# Design review: a minibinder against Actinomadura GPP34

The binder covers a largely hydrophobic surface on Golgi phosphoprotein 3 (GPP34) from Actinomadura. It comprises a loop near the N-terminus, where histidine and arginine sit among aliphatic residues, a strand region rich in leucine and valine, and the end of a helix with its adjoining loop.

Target sequence: MRIADELLLLAIHPAGGRPVIGAAKLDLALSGAILAELVLSGRAYLEGGHVRPRPPGAADVTPGAVTGRSLARDPELDEALARIARSPGVATDRWVAVLSGAALLLRLRNGLIGQGILAEEEQWILGVLRSSSHPELNPLPRREIVARLDAALASAPLDGIAPDPRTAMLLEIAHACDLARILFSAVPDLDGRVAAVTAGGWAGPAVARAIARKQAAVSVPIPAQDGSSGGSPT

Starting design, an 83-residue minibinder: SAEITRRKAELEALAEEYLAKYYTAQFRKEMLAPAGPTPKITKEIADLSALQEVLKAKVKVVAKQIEALEREEAAGGGSSSNN

Co-folded model of the target and the binder:
């Protein structure tokens, strides 16, 4: 599973089948996870606050082929990389915003449905809103992800082995979009443990900056819903 | 029309924000339950349940507003365009 697939699965309440963070934060976090996967897989690299494509050489024996994922074609990664290659001047945290959107979430969720991990159901949400939900069908992938993050957080106070880069990136993105605070609220000093596990990480800060920028752009007061309700012909 | 579509999208986003807070509270309650019923835990669960009732009421208001826009679209769209 990509980091983005794991993040989305963590963000959906297993029984309720709906996200536990707002759509704006989730869309940006999923985009950040796609960027993190490009860097982790060696398809891209960071230079001076910018994400750069690593050239796909026909003569290039994959020199970092230390993982099994470098051989698989991935439409999400391929498209993101192509866009980055066409616009080399765009900063990393701007790519988080540029690659974000409801279409990404939809494609990733459809992938989890196709794998039999999530269902697709139409139901009365809280008895008041007819809408789609995606409750968990197979609980094992989510349990494995949570166990990995729990183990990383439990070892954070020790001067021991750092978690693998994938686990570290997932945790820092989940923390940047406030998902980690929801899932691991019982962990003492969560912020300190995340900082220890993710020291020198770039993906969390990039997502956090994109969220902050988005929130600043939508800080204009929401239309007066209470006034609208009170003005309705009821 | 484009205005009704935009307004529905705004209301749907608002409902998603309330639902996310609702399920955040649900996760927190589920995390607290195994620790057993101390006075502090019992109070926190009660406060989270009260928050969930407020959030449910807010989702209900948004659902009614979406429903009203859908009725407006069905009534207006058919008379003013061939769409």
């Amino acid at each position: 599973m990509r980091i983005a697939d794991e993040l989305l699965l963590l963000a959906i309440h297993p029984a309720g089948g709906r996200p536990v963070i707002g759509a704006a934060k989730l869309d940006l976090a999923l985009s950040g996870a796609i960027l993190a996967e490009l860097v982790l897989s060696g398809r891209a690299y960071l230079e001076g606050g910018h994400v750069r494509p690593r050239p796909p050489g026909a003569a290039d024996v994959t020199p970092g082929a230390v993982t099994g994922r470098s051989l698989a074609r991935d439409p999400e990664l391929d498209e993101a990389l192509a866009r980055i290659a066409r616009s080399p001047g765009v900063a990393t945290d701007r790519w988080v915003a540029v690659l974000s959107g409801a279409a990404l979430l939809l494609r990733l969720r459809n992938g989890l449905i196709g794998q039999g991990i999530l269902a697709e159901e139409e139901q009365w949400i809280l008895g008041v809103l007819r809408s789609s939900s995606h409750p968990e069908l197979n609980p094992l992938p989510r349990r494995e992800i949570v166990a990995r993050l729990d183990a990383a957080l439990a070892s954070a106070p020790l001067d021991g082995i750092a978690p693998d880069p994938r686990t570290a990136m997932l945790l820092e993105i989940a923390h940047a979009c406030d998902l980690a605070r929801i899932l691991f609220s019982a962990v003492p000093d969560l912020d300190g443990r995340v900082a220890a596990v993710t020291a020198g990480g770039w993906a969390g800060p990039a997502v956090a900056r994109a969220i902050a920028r988005k929130q600043a752009a939508v800080s204009v007061p929401i239309p007066a819903q209470d006034g609208s309700s009170g003005g309705s012909p009821t | 029309s484009a205005e009704i579509t935009r307004r529905k999208a705004e209301l749907e986003a608002l409902a998603e924000e309330y639902l996310a807070k609702y399920y955040t509270a649900q996760f927190r309650k589920e995390m607290l339950a195994p620790a057993g019923p101390t006075p502090k835990i019992t109070k926190e669960i009660a406060d989270l349940s009260a928050l969930q009732e407020v959030l449910k009421a807010k989702v209900k208001v948004v659902a009614k507003q979406i429903e009203a826009l859908e009725r407006e679209e069905a009534a207006g769209g058919g008379s003013s365009s061939n769409n």

All structures and binding changes here are computed predictions, and none comes from a laboratory measurement.

In the starting design, binder helix 1 runs along the target's H13 to I21 loop, reaches I182, L183 and S185, and also meets I125 and L126. Binder helix 2 lies against target L126, V128 and L129. Each round edits the incumbent, meaning the best design so far.

## Round 1: Y22L and A63Y

The Y22L and A63Y pair is predicted to be strongly affinity-reducing. In the incumbent, Y22 on helix 1 rests on target L126, and A63 on helix 2 on target L129. The variant cannot be placed reliably, so a lost aromatic contact and crowding by the new tyrosine both remain possible causes.

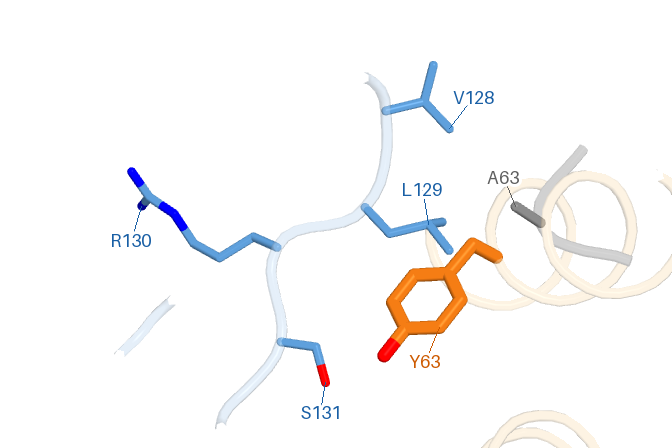
A63Y near target V128, L129 and S131, with the old side chain gray, the new one orange and target residues blue. Each close-up shows one of several predicted models, with close polar atoms joined by dashes; the description keeps to bonds found in a majority of the models.

## Round 2: E12Q

In this model, E12Q appears to leave the binder worse at binding the target. The edit removes a negative charge from helix 1, and the binding arrangement becomes uncertain. E12 has no steady partner on the target, so the contacts do not explain the loss.

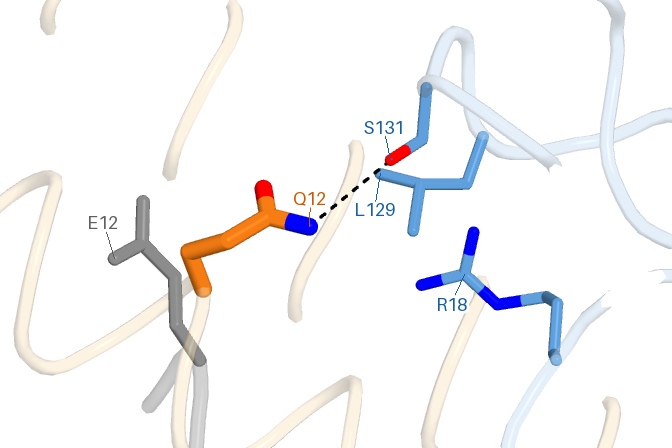
E12Q, shown with target R18, L129 and S131.

## Round 3: Y22T and R28E

For the modelled complex, Y22T with R28E is a sharply affinity-reducing change. On helix 1, Y22 covers target L126 and R28 hydrogen-bonds to target S185. Threonine has less reach and glutamate reverses the charge, which may disturb both contacts, though no dependable structure confirms this.

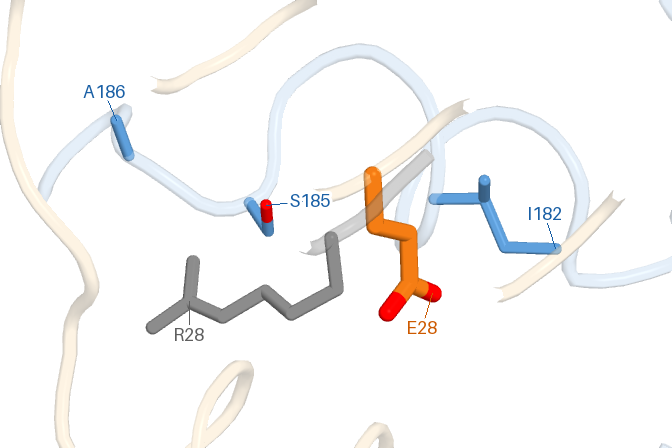
R28E, shown with target I182, S185 and A186.

## Round 4: E17N and Y23V

With the incumbent as the baseline, E17N with Y23V lowers predicted affinity. On helix 1, E17 makes no steady contact, whereas Y23 lies across target H13, G16 and R18. Valine is probably too short to span that loop, but the variant's placement is uncertain and neither edit is isolated.

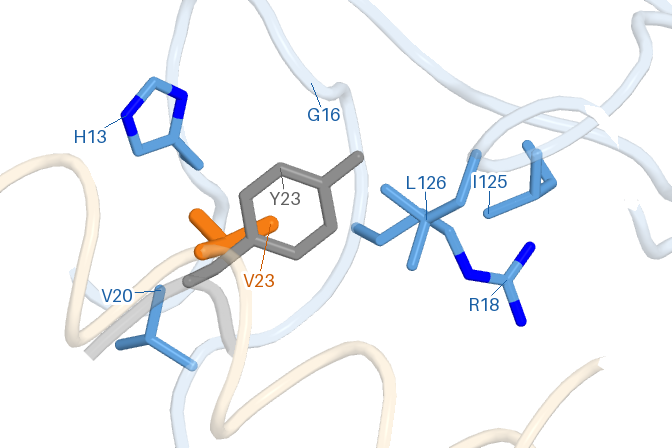
Y23V laid onto the incumbent's pose, beside target H13, G16 and R18.

## Round 5: E30W and V62A

The model says E30W with V62A greatly weakens the interface, leaving no clear binding mode. E30 on helix 1 hydrogen-bonds to target H13, while V62 on helix 2 has no regular target partner. Tryptophan cannot accept a hydrogen bond as glutamate can, which may contribute.

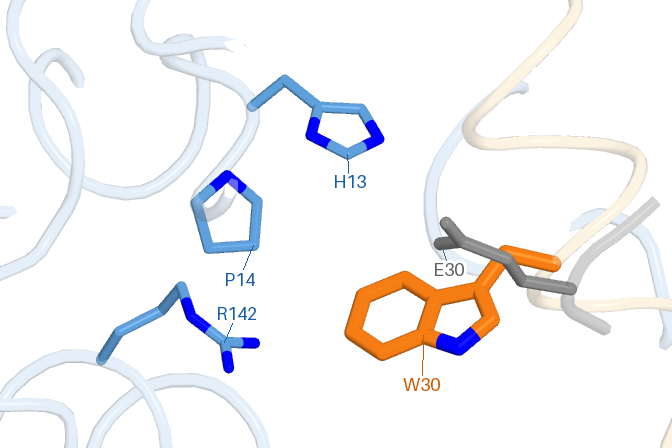
E30W, shown with target H13, P14 and R142.

## Round 6: L14Q and F27D

The prediction classes L14Q with F27D as strongly affinity-reducing. Both sit on helix 1, where L14 has no steady target contact and F27 nestles among target H13, P14, V20, I182 and L183. The variant has no trustworthy placement, but burying a carboxylate in that mostly nonpolar pocket is likely to be costly.

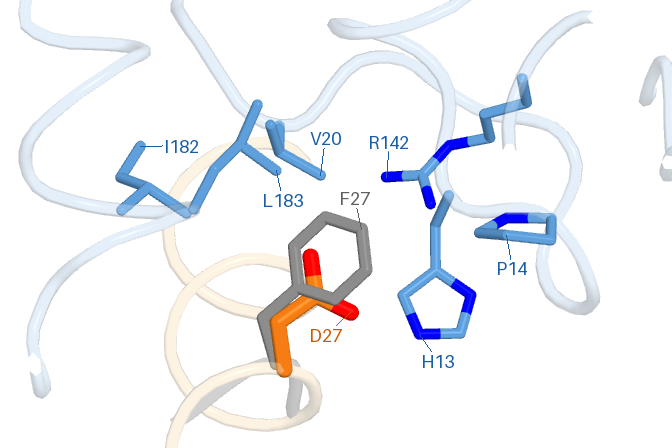
F27D laid onto the incumbent's pose, among target H13, P14, V20, I182 and L183.

## Round 7: Q26E and K60V

Together, Q26E and K60V appear to make the modelled binding worse. Q26 on helix 1 leans on target H13, and K60 on helix 2 on target V128. Valine is shorter than lysine and less suited to a helix, but with the new geometry unresolved, the added glutamate could equally be responsible.

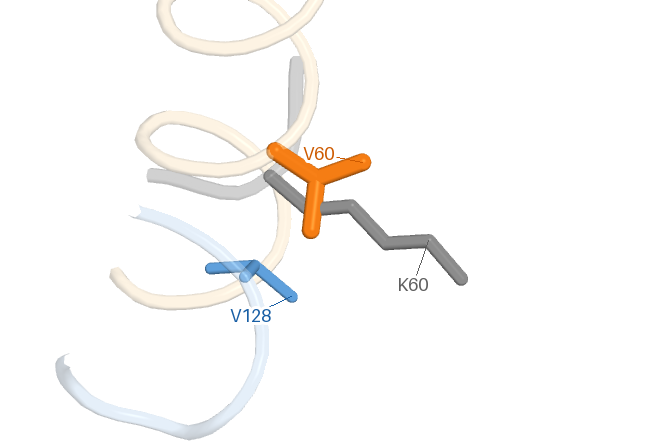
K60V, shown with target V128.

## Round 8: R28Y and V59L

In the computed complex, R28Y with V59L brings a large loss of affinity. The incumbent's R28 hydrogen-bonds to target S185, and V59 on helix 2 fits against target V128 and L129. A rigid ring or a larger aliphatic group might fit poorly, although the variant's contacts are too uncertain to read.

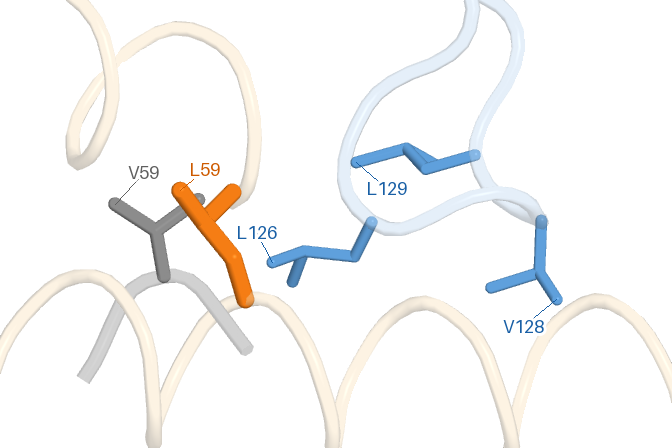
V59L, shown with target L126, V128 and L129.

## Round 9: Y22A and F27I

Relative to the incumbent, Y22A with F27I lowers expected affinity. Alanine removes the ring that covers target L126, and isoleucine puts a β-branched side chain where F27 meets target H13, V20 and I182. Either could loosen the packing, and no reliable complex emerges. The starting design is still the incumbent.

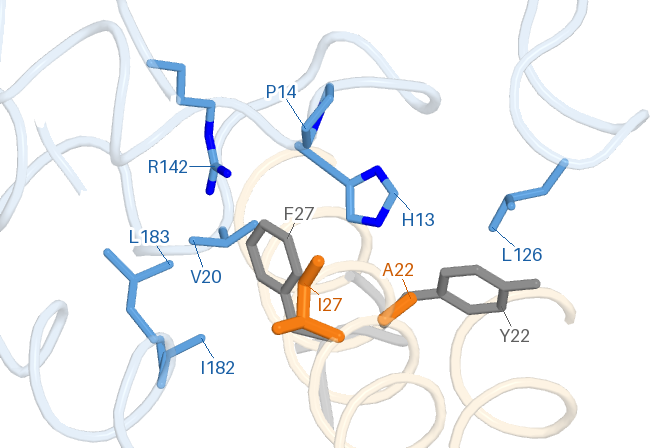
F27I and Y22A laid onto the incumbent's pose, with target H13, V20, L126, I182 and L183.

## Round 10: F27L and M31V

According to the model, F27L with M31V greatly strengthens the interface. L27 keeps phenylalanine's contacts with target H13, V20 and I182 but gives up P14 and L183. One turn along helix 1, V31 settles onto target L183, which M31 only grazes, and binder R28 gains packing against target I182.

The two aliphatic residues may share this hydrophobic patch more comfortably than the larger pair they replace. Neither can be credited alone, and both are carried forward.

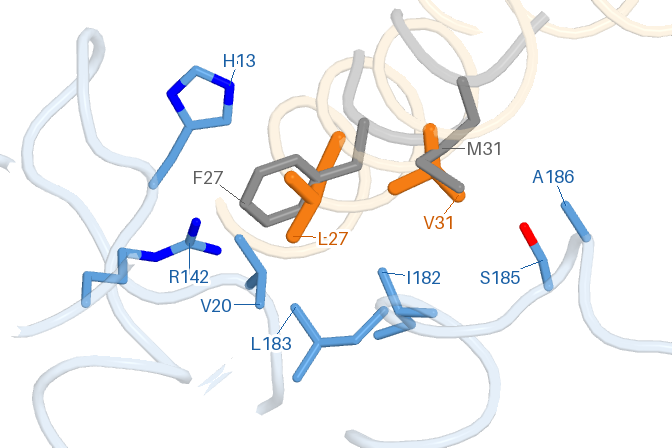
F27L and M31V, shown with target H13, V20, I182, L183 and S185.

## Round 11: L19Y and E30R

L19Y with E30R is classed as strongly affinity-reducing in the prediction. L19 on helix 1 bridges target R18, I125 and L126, and E30 hydrogen-bonds to target H13. Tyrosine may be too bulky for that junction and arginine a poor partner for the histidine, but the variant does not dock convincingly enough to tell.

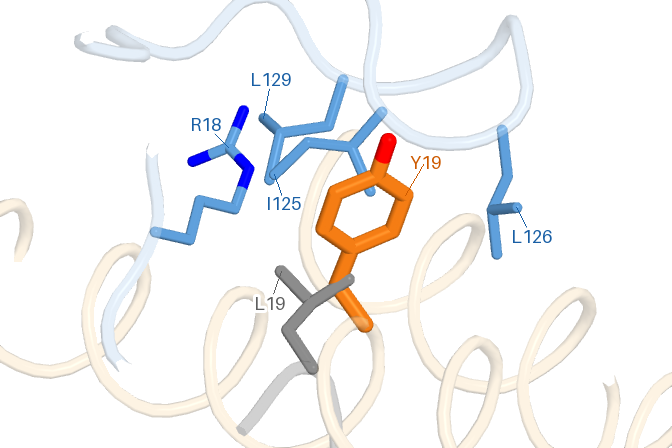
L19Y, shown with target R18, I125, L126 and L129.

## Round 12: K56F and K60L

In this model, K56F with K60L appears to leave a poorer binder. These helix 2 lysines rest on target L126 and V128, respectively. F56 finds no steady partner, while L60 meets L126, as does binder A63.

Binder A15 and T24 gain packing on target L129 and V20, respectively, but L19 loses target I125 and L126, and Y22 loses L126. The added hydrophobic groups seem to rearrange the packing at the expense of these helix 1 contacts.

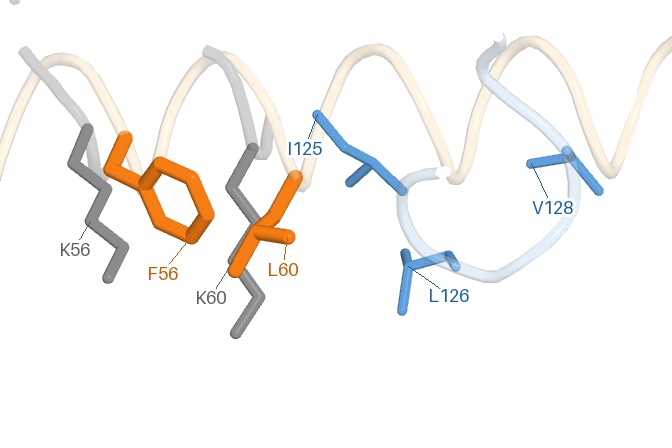
K56F and K60L, shown with target I125, L126 and V128.

## Round 13: Y22L and E30W

For the predicted complex, Y22L with E30W is a heavily affinity-reducing change. It removes both the ring on target L126 and the carboxylate bonded to target H13, and the binder's position becomes unclear. Each edit also loses in an earlier pairing, which casts suspicion on both without separating them.

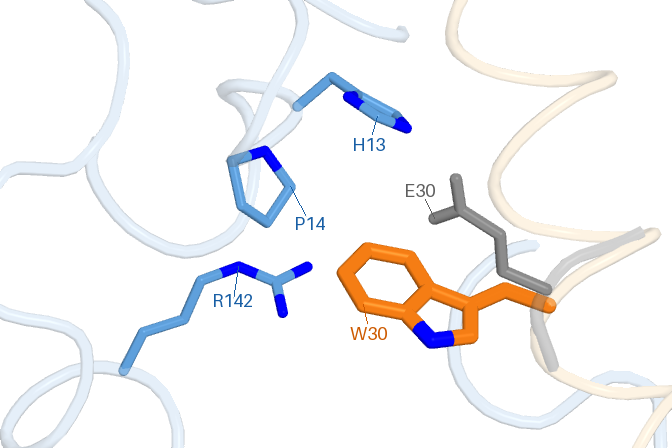
E30W laid onto the incumbent's pose, beside target H13, P14 and R142.

## Round 14: E12Q and E16D

Against the incumbent, E12Q with E16D raises predicted affinity. On helix 1, D16 retains the salt bridge that E16 makes with target R18. Q12 brushes target L129 and S131, whereas E12 has no steady contact.

The shorter acid may hold the bridge with less flexibility. E12Q alone loses in round 2, which points toward E16D, but the background differs and E16D is not tested alone. Both edits enter the incumbent.

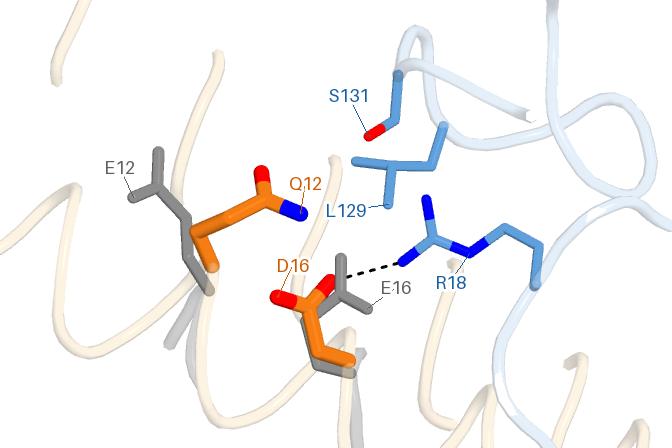
E12Q and E16D, shown with target R18, L129 and S131.

## Round 15: Y22K and S79D

The model says Y22K with S79D weakens the interface severely. K22 loses the tyrosine's hold on target L126, while binder loop position 79 has no steady contact in either form.

Binder L19 also leaves target L126, E30 loses its bond to H13, and V31 moves from L183 to A186. New contacts from binder A15 and Y18 to target I125 and L126 apparently do not compensate. The missing ring is the likelier cause, though it is not isolated.

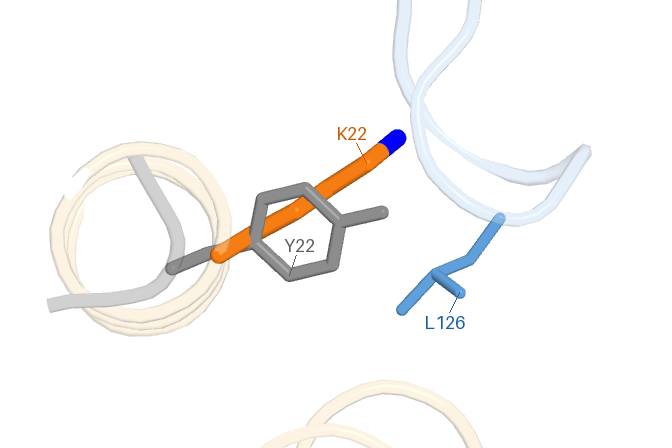
Y22K, shown with target L126.

## Round 16: E17D and V31T

The computed classification for E17D with V31T is affinity-reducing. D17 loses E17's faint contact with target G22 and A23. T31 gives up valine's packing on target L183 and only skims S185, to which binder R28 gains a hydrogen bond. Threonine resembles valine in shape, so its hydroxyl may be the drawback beside a leucine, although E17D could contribute.

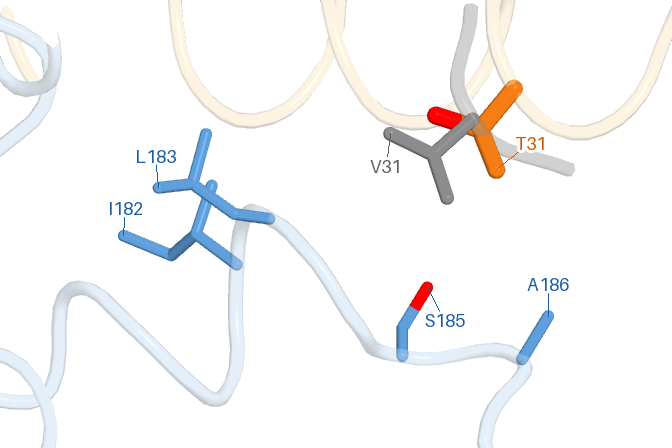
V31T, shown with target I182, L183, S185 and A186.

## Round 17: L32N

L32N appears to leave the modelled binder far worse at binding. L32 on helix 1 lightly touches target S185, and N32 forms a hydrogen bond to it, but the binder shifts. Its L19 and Y22 leave target L126 and Q26 leaves H13, while its L11, A15 and Y18 meet target L129, I125 and L126, respectively. The new bond seems a poor exchange for the displaced packing, and the round 14 design stays.

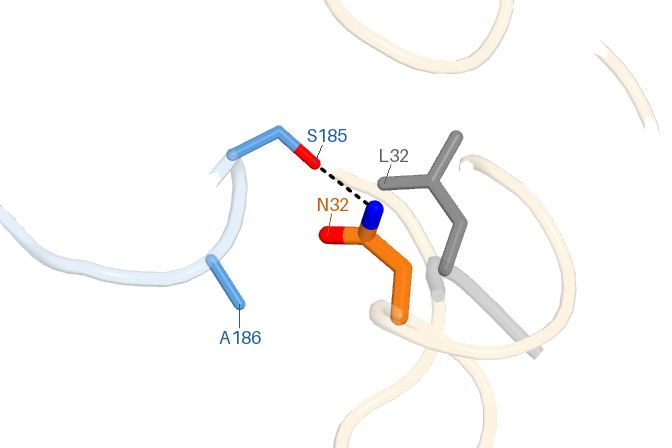
L32N, shown with target S185 and A186.

## Round 18: T24G

For the binder in complex with the target, T24G is predicted to enhance affinity. T24 on helix 1 hydrogen-bonds to the backbone of target V20 and rests against I182, whereas G24 scarcely reaches either. The contacts do not explain the gain, though removing the side chain may let the helix seat more easily. The edit is kept.

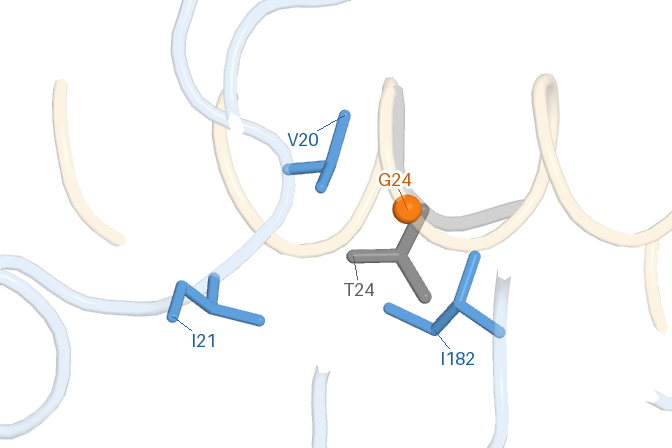
T24G, shown with target V20, I21 and I182.

## The resulting design

The best design overall is the round 18 variant, carrying E12Q, E16D, T24G, F27L and M31V. It is predicted to bind far better than the start, and its interface is modelled with confidence.

Final sequence: SAEITRRKAELQALADEYLAKYYGAQLRKEVLAPAGPTPKITKEIADLSALQEVLKAKVKVVAKQIEALEREEAAGGGSSSNN

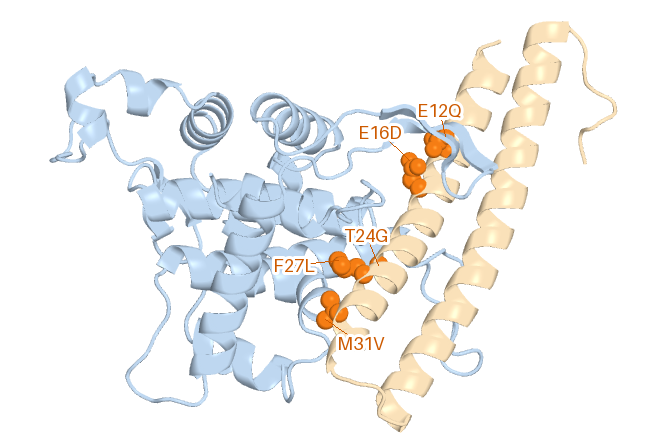
The whole final complex, with the target pale blue, the binder pale orange and side chains that differ from the start as orange spheres.

## What this target wants from a binder

The predictions favor an interface carried mainly by helix 1, with medium-sized aliphatic residues toward one end: binder L27 against target H13, V20 and I182, and V31 against L183. Beside them, glycine is preferred to threonine at position 24, and leucine to asparagine at 32, where it finally lies on target S185 and A186. Both preferences come from single edits, and in both the hydrogen-bonding option fares worse.

Along the target's N-terminal loop, the favored binder offers a short acid, D16, to R18 and another acid, E30, to H13. Its E17 bonds to the backbone of target A23, its A20 meets I21, and its aromatic Y23 spans H13, G16 and R18, with Q26 also on H13. In the strand region, binder L19 and Y22 cover target L126, supported from helix 2 by K56 on L126, K60 on V128, and V59 and A63 on L129.

The predictions argue against removing the rings at binder positions 22 and 23, placing charge at 27 or a hydroxyl at 31, replacing R28 or E30, enlarging 19, 59 or 63, and making both lysines at 56 and 60 hydrophobic. These cautions rest on paired edits, so each is provisional for any single position.